Antibody Fv designs against a Variovorax MqsR family toxin

Target (a type II toxin-antitoxin toxin from an unclassified Variovorax, possibly a single domain): MLRLGRISFKPDDSAMEKSKPRWSLSVVRALAVEGRWAVSHSALAGAARLGLDAAGLLRLVMALGSADFHRSMNRAADRRSWQDVYRTAGATGCVELKLSAQAELLIASCQACRP

Starting Fv: VH: QVQLPESGPRLVKPSETLSLTCSVSGESVTNSNHFWTWIRQHPGKGLEWIGNILRGGKTYYSPSLKTRLTISIDTSKNQFYLRLNSATAADTAVYYCARFSYDDEDGILIRTGLDVWGQGTTVTVSS VL: DIVMTQSPLSLPVTPGEPASISCRSSQSDGEFVSPNGVDWYLQKPGQSPQLLIYLDSSRFSGVPDRFSGSGSGTYFTLKISRVEAEDVGVYYCMQRSRGLFTFGQGTKVEIK

Predicted starting complex, target first:
Amino acid sequence: MLRLGRISFKPDDSAMEKSKPRWSLSVVRALAVEGRWAVSHSALAGAARLGLDAAGLLRLVMALGSADFHRSMNRAADRRSWQDVYRTAGATGCVELKLSAQAELLIASCQACRP
Amino acid sequence: QVQLPESGPRLVKPSETLSLTCSVSGESVTNSNHFWTWIRQHPGKGLEWIGNILRGGKTYYSPSLKTRLTISIDTSKNQFYLRLNSATAADTAVYYCARFSYDDEDGILIRTGLDVWGQGTTVTVSS
Amino acid sequence: DIVMTQSPLSLPVTPGEPASISCRSSQSDGEFVSPNGVDWYLQKPGQSPQLLIYLDSSRFSGVPDRFSGSGSGTYFTLKISRVEAEDVGVYYCMQRSRGLFTFGQGTKVEIK
Repeated sequence: MLRLGRISFKPDDSAMEKSKPRWSLSVVRALAVEGRWAVSHSALAGAARLGLDAAGLLRLVMALGSADFHRSMNRAADRRSWQDVYRTAGATGCVELKLSAQAELLIASCQACRP
Repeated sequence: QVQLPESGPRLVKPSETLSLTCSVSGESVTNSNHFWTWIRQHPGKGLEWIGNILRGGKTYYSPSLKTRLTISIDTSKNQFYLRLNSATAADTAVYYCARFSYDDEDGILIRTGLDVWGQGTTVTVSS
Repeated sequence: DIVMTQSPLSLPVTPGEPASISCRSSQSDGEFVSPNGVDWYLQKPGQSPQLLIYLDSSRFSGVPDRFSGSGSGTYFTLKISRVEAEDVGVYYCMQRSRGLFTFGQGTKVEIK
């Protein structure tokens, strides 16, 4: 398994974004270890385009560090649909992950980082 | 060498509590890399998962047994336990304890499977 | 809750020949899937089960390379390239979903 590097991201200037993760990585890792995780079909397709199957995607998530945190964002103005966004080094370059961990770890998105 | 001997009464009367102990040797039961697991096998039948306990005391139980089932851990004795209330003849089985393991590779947990099993203990529930 | 269905349930074999056992998961495809992988265990006569394969295809330490696993989606296979007399016993697949474990019903492998 390749050792994953960490990418430092600039603080987000948006008023509706947060500079701290909604869920700690210890919670994220605990849910994954307990087998309480799921991946969207779009995240699987994105992972496949990056050469990752679901096991590889899980390994990438398990390797996340605090320095990989990019931002926390809400998909709705009512603050009910939070996602934590991470950017980390994959085998083929920068990978962006969107996840939530309210009840189970849900990996909603996996794609190459956008410029 | 990690070993997981099971112990407890071999005969249990109907309606009484079936109680078993798994004694962990060769490592600490509080090892954060592993789950501690109970599995049973009815006479002539396949394996049936009963439940898991994690080092923090969190449990996962088979839905069919959940209402009668308690799994607990005693860190000072390096043991974990199975208690199944209101035993019936249908609980007659060989009971195994096992370890669901993870390897730590540079701070990253990589799971394996049920890699260490006890020898099994037969419990008969009969009047 | 998931169900793991093995086929065949009984597999008579001749030493030196290949063998194949399949396992099918009832896990349904929703918007999210839980890809926790399938493990394979062997219970030799009179013994406790032992781990052979984990996460679909990874051989556990000390397991001979004649054992191989594969699978995708809901269909998984254990293969033995050349069966030996010591390979007799009951083979079980197992899948974890939402923290719960489920075993298949077992495949009894025995010498003809």

The site spans target R29 to L44, running from a helix through the G35–R36 loop into a strand, along with the helical region from D53 to L64 and nearby E104 and L106–A108. Initially, the heavy chain covers target V33, E34, R59, M62 and A63, while light CDR-L1 lies along target W37–H41.

All structures and outcomes here are a model's predictions, with no laboratory measurement behind them. Numbering is sequential along each chain. Each mutant is built on and compared with the template, the best design so far.

1. Heavy I108→N + light D29→E + light S34→A. Heavy I108 rests on target M62 and A63, light D29 grazes target H41, and light S34 hydrogen-bonds to the target W37 backbone. The mutant underperforms badly in silico. It has no reliable placement on the target, so the cause cannot be traced.

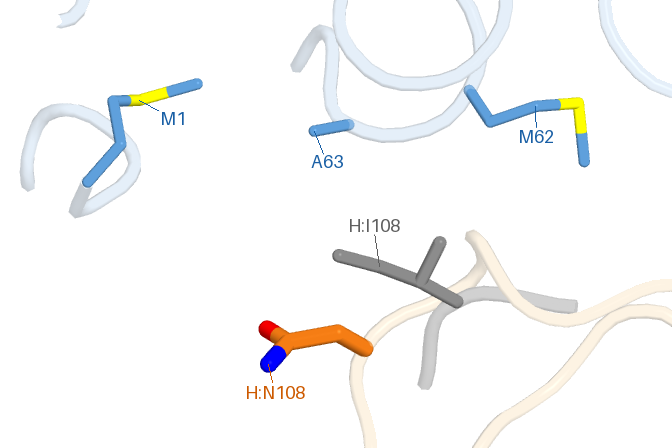
Heavy I108→N near target M1, M62 and A63, with the old side chain gray, the new one orange and the target blue. Here and below, any dashes link polar atoms that lie close in one sampled model; only those that persist from model to model count as bonds in the text.

2. Heavy I110→S + light G30→M + light V33→W. Heavy I110 lies against target R59. Light G30 and V33 make backbone hydrogen bonds to target H41 and V39 respectively, and light V33 also touches target L44. The combination is predicted to be very harmful. No dependable pose emerges; the added bulk may crowd CDR-L1 against the target strand.

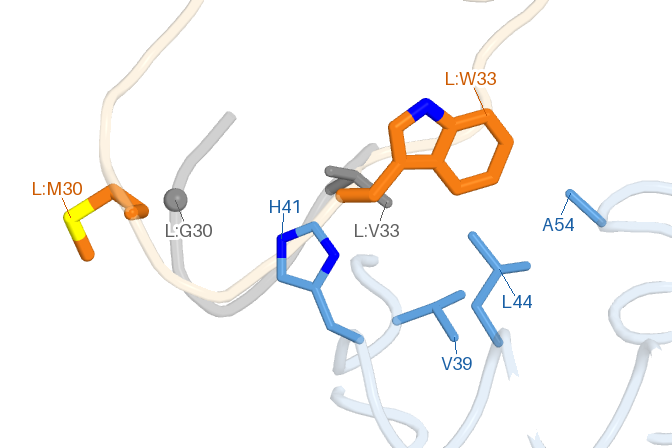
Light V33→W and G30→M with target V39, H41, L44 and A54.

3. Light P35→V. The proline sits against target W37 and V39. This mutant outperforms the template in silico and replaces it. Valine keeps both contacts, although light V33 leaves target L44 and light S34 loses its hydrogen bond. The contacts do not explain the gain, but valine may let the loop relax while still covering a hydrophobic patch.

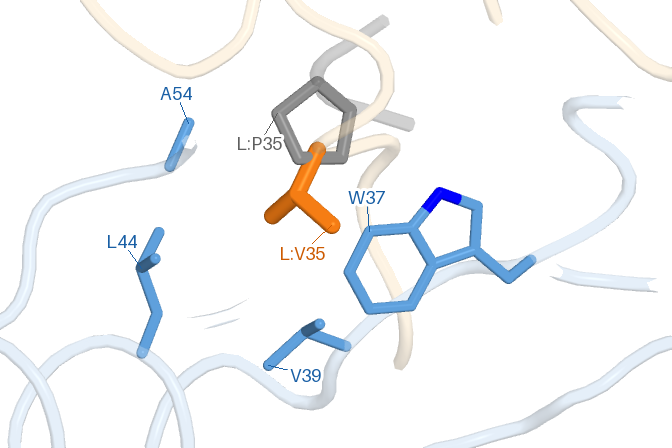
Light P35→V with target W37, V39, L44 and A54.

4. Heavy E105→A + heavy I108→E + light R96→P + light R98→K. Heavy E105 forms a salt bridge with target R59, and heavy I108 touches target A63. Light R96 bonds to the target V33 backbone and contacts G35, whose backbone pairs with that of light R98. The prediction is strongly harmful, and the pose becomes uncertain. Removing the salt bridge or distorting CDR-L3 with proline could each contribute.

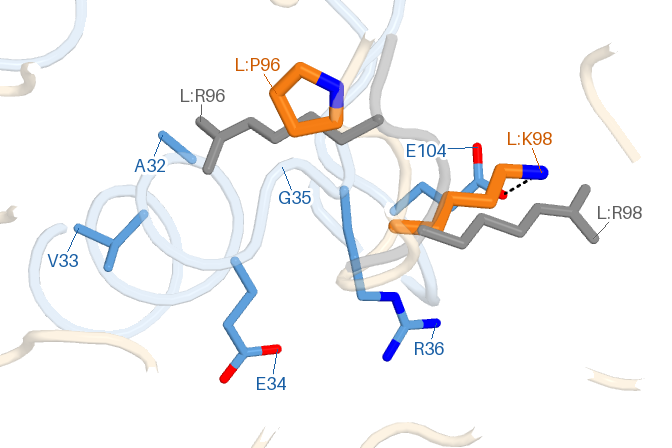
Light R98→K and R96→P with target A32–R36 and E104.

5. Heavy I110→F. The isoleucine leans on target R59. In silico, the mutant underperforms. Phenylalanine only brushes the arginine, suggesting that a rigid ring fits here less well than a branched aliphatic chain.

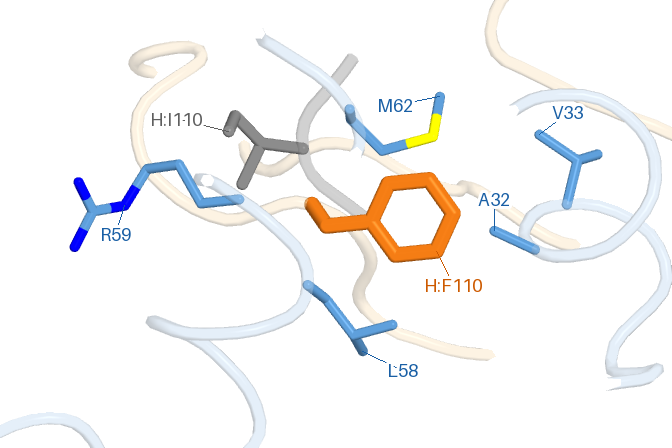
Heavy I110→F with target A32, V33, L58, R59 and M62.

6. Heavy R55→S + heavy G107→N + light S34→V. Heavy R55 skims target M1, heavy G107 shares a backbone hydrogen bond with target G5, and light S34 lightly touches target W37 and A38. Together the substitutions are predicted to be harmful. None of the new residues holds a stable contact. Glycine may permit a CDR-H3 shape that larger residues disfavor, though this is not tested alone.

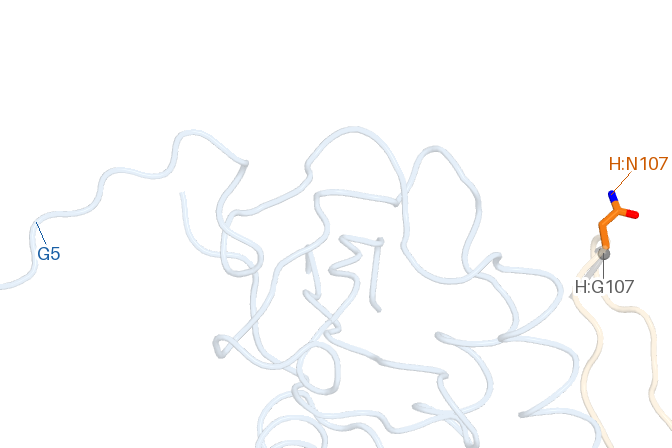
Heavy G107→N with target G5.

7. Heavy F35→T + light D29→N + light G99→Y. Heavy F35 covers target V33 and E34, light D29 hydrogen-bonds to target H41, and light G99 pairs backbones with target E34. The mutant underperforms by a wide margin in silico. The model cannot place it with confidence, perhaps because both chains change where they hold target E34.

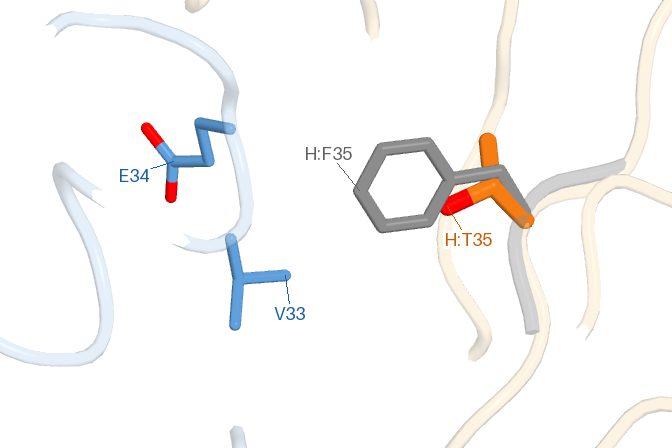
Heavy F35→T, laid onto the template's pose, with target V33 and E34.

8. Heavy F35→W + heavy Y60→R + light G30→Y + light V35→I. Heavy F35 contacts target V33 and E34, while heavy Y60 bonds to E34 and lies against R36. Light G30 bonds to target H41 through its backbone, and light V35 meets target W37 and V39. The set is predicted to be harmful.

In a shifted pose, heavy W35 bonds to the target V33 backbone, light Y30 keeps its bond, and light I35 also reaches target A54. Heavy R60, however, gives up the E34 bond and puts positive charge beside target R36, which may outweigh those additions.

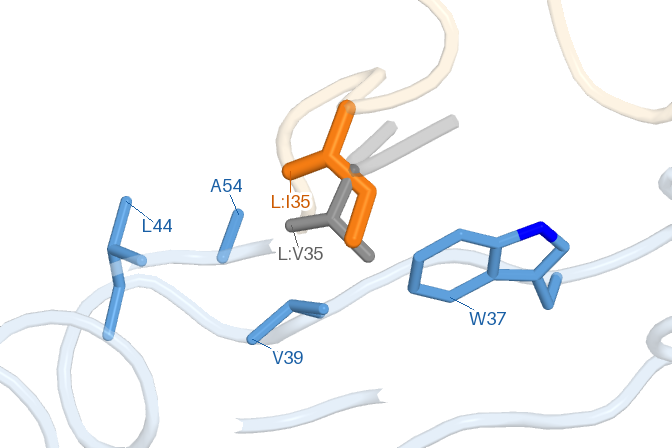
Light V35→I with target W37, V39, L44 and A54.

9. Heavy Y102→H + heavy I108→S + light N36→Q. Heavy Y102 touches target V33 and bonds to its backbone, and heavy I108 contacts target A63. Light N36 hydrogen-bonds to target W37 and the G35 backbone. The mutant outperforms in silico and becomes the template.

The pose shifts, leaving heavy H102 without a lasting contact and heavy S108 just skimming target R59. Heavy R111 now bonds to the target V33 backbone, and light F32 reaches target A108. Light Q36 lies against target G35 and W37 and bonds to both backbones. Its longer reach plausibly helps, but the three substitutions share the credit.

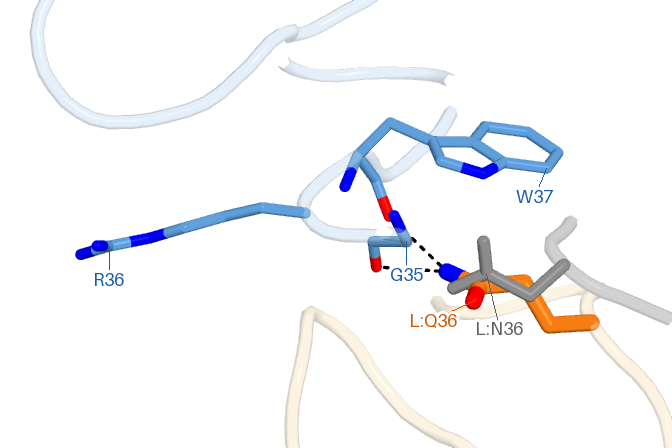
Light N36→Q with target G35, R36 and W37.

10. Heavy T112→I + light G37→P + light S58→D + light R96→L. None of the original residues touches the target consistently. The combination is predicted to be helpful and is carried forward.

The pose moves again. Light P37 settles on target A55 and L58, light D58 forms a salt bridge with target R59, and light L96 covers target E34 and G35. Heavy I112 stays off the target, while the light L55 backbone gains a bond to R59. The likely benefit is new nonpolar packing and a complementary charge from previously idle positions.

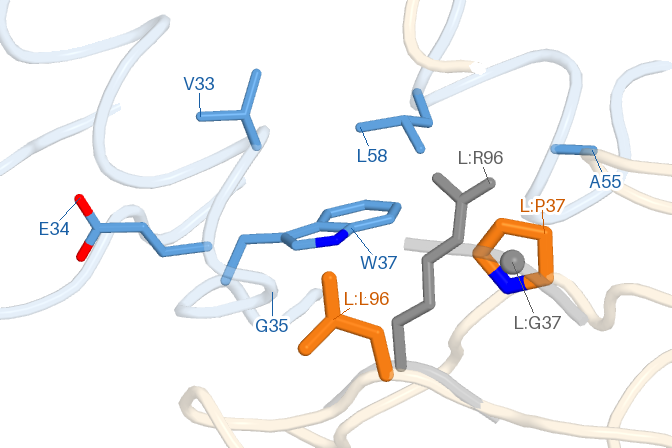
Light G37→P and R96→L, with the old binder laid onto the new pose, beside target V33, E34, G35, W37, A55 and L58.

11. Heavy F35→T + light F32→W + light L96→N. Heavy F35 rests on target V33 and E34, light F32 on target A38–S40, L106 and A108, and light L96 on target E34 and G35. The mutant underperforms sharply in silico. Light W32 keeps the same partners, but heavy T35 loses contact and light N96 trades packing for a bond to the E34 backbone. Reduced nonpolar cover around target V33–G35 is a plausible cause.

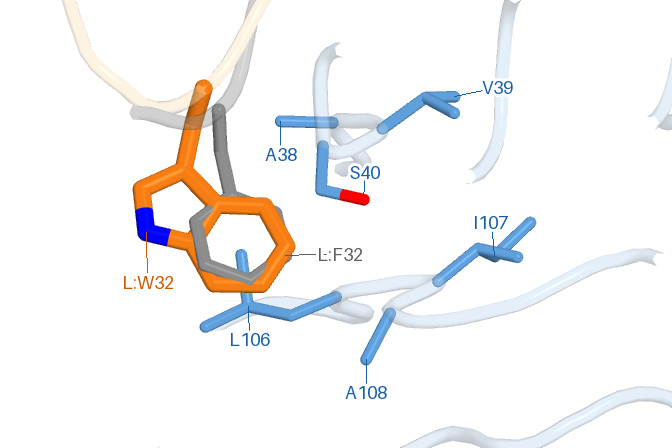
Light F32→W with target A38–S40 and L106–A108.

12. Light S97→A. The serine makes only glancing contact with target G35. The substitution is predicted to be harmless, with no clear gain, so the template stands. Alanine grazes the same residue, suggesting that the hydroxyl contributes little.

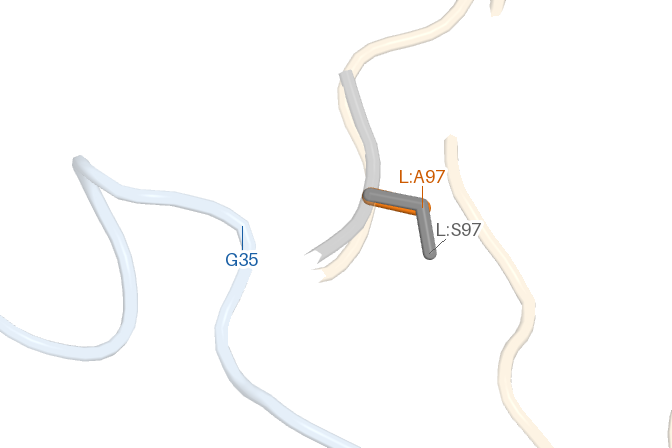
Light S97→A with target G35.

13. Light S34→I + light Y54→L + light L55→G + light R98→V. Light S34 skims target W37 and A38, and framework light Y54 skims target R59. Light L55 lies against R59 and bonds to it through the backbone, while light R98 pairs backbones with target G35. This set is predicted to be severely harmful.

Light V98 retains the backbone bond, but the other three lose contact, and light Q36 drops its bond to target G35. A weakened hold on R59 may account for part of the decline.

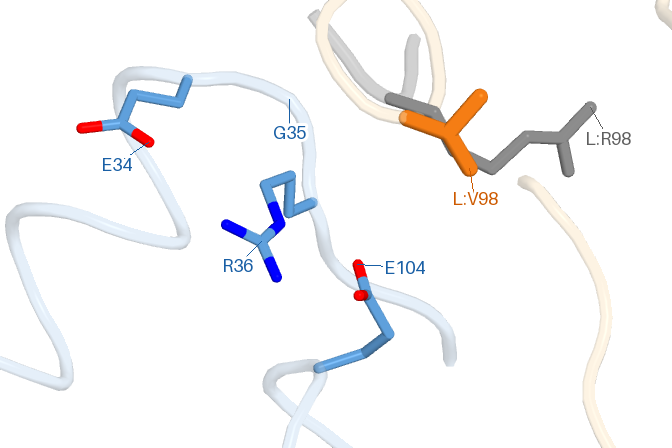
Light R98→V with target E34, G35, R36 and E104.

14. Heavy K58→N + heavy G107→W + light E31→L + light Q36→H. Heavy K58 forms a salt bridge with target E34, close to R36, and heavy G107 grazes target R29. Light E31 pairs backbones with target H41, and light Q36 bonds to target G35 and W37. In silico, the mutant greatly underperforms.

Both heavy positions disengage, light L31 only skims the strand, and light H36 keeps packing without hydrogen bonds. Losing the salt bridge and glutamine's bonds together is a likely cost.

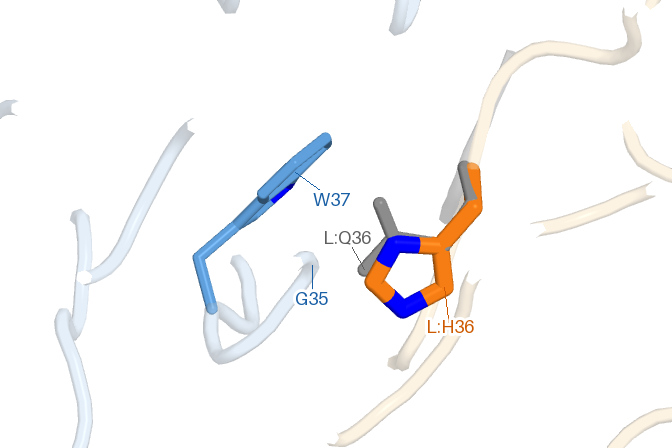
Light Q36→H with target G35 and W37.

15. Heavy S32→R + heavy D106→G + light S34→N. Neither heavy residue has a persistent contact, and light S34 brushes target W37 and A38. The mutant outperforms the template in silico and takes its place.

The new residues engage no more than the old. Elsewhere, heavy R111 gains packing against target V33 and M62, and light V33 against target H41, while light E31 loses its H41 bond and light P37 leaves target A55. The benefit may be indirect, perhaps through heavy G106 reshaping CDR-H3.

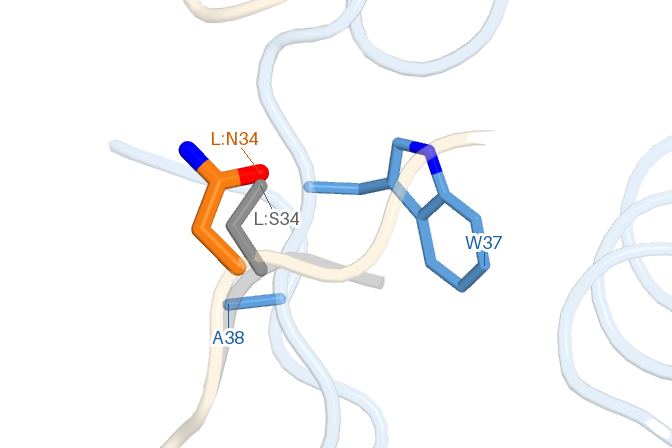
Light S34→N with target W37 and A38.

Mutant 15 is the best design overall. It far outperforms the starting Fv in silico, and its interface is predicted with confidence. It carries heavy S32→R + Y102→H + D106→G + I108→S + T112→I and light S34→N + P35→V + N36→Q + G37→P + S58→D + R96→L.

Final Fv: VH: QVQLPESGPRLVKPSETLSLTCSVSGESVTNRNHFWTWIRQHPGKGLEWIGNILRGGKTYYSPSLKTRLTISIDTSKNQFYLRLNSATAADTAVYYCARFSHDDEGGSLIRIGLDVWGQGTTVTVSS VL: DIVMTQSPLSLPVTPGEPASISCRSSQSDGEFVNVQPVDWYLQKPGQSPQLLIYLDSDRFSGVPDRFSGSGSGTYFTLKISRVEAEDVGVYYCMQLSRGLFTFGQGTKVEIK

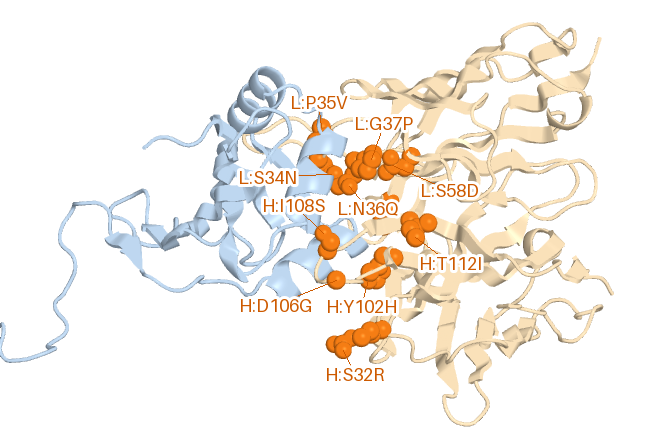
The final complex, with the target pale blue, the binder pale orange and side chains that differ from the start as orange spheres.

Along the target strand, the predictions favor a CDR-L1 that combines backbone hydrogen bonds, from light G30 and V33, with hydrophobic cover. That means an aromatic at light 32 over target A38–S40, L106 and A108, and valine at light 35 against target V39, L44 and A54. Glutamine at light 36 supplies hydrogen bonds to target G35 and W37.

Around target V33–G35, they favor nonpolar packing from heavy F35, L54 and L109 and light L96, with heavy K58 and Y60 as polar partners for E34 and light R98 and G99 bonding through their backbones. On the other helix, light P37 covers target L58, and heavy L109 and R111 cover M62. Target R59 suits light L55 and a nearby acid such as light D58.

The predictions argue against phenylalanine at heavy 110. Less certainly, since these changes occur only in combinations, they disfavor shrinking heavy F35 or light L55, enlarging heavy G107, adding positive charge beside target R36, and removing the polar partners of target E34, G35 and W37.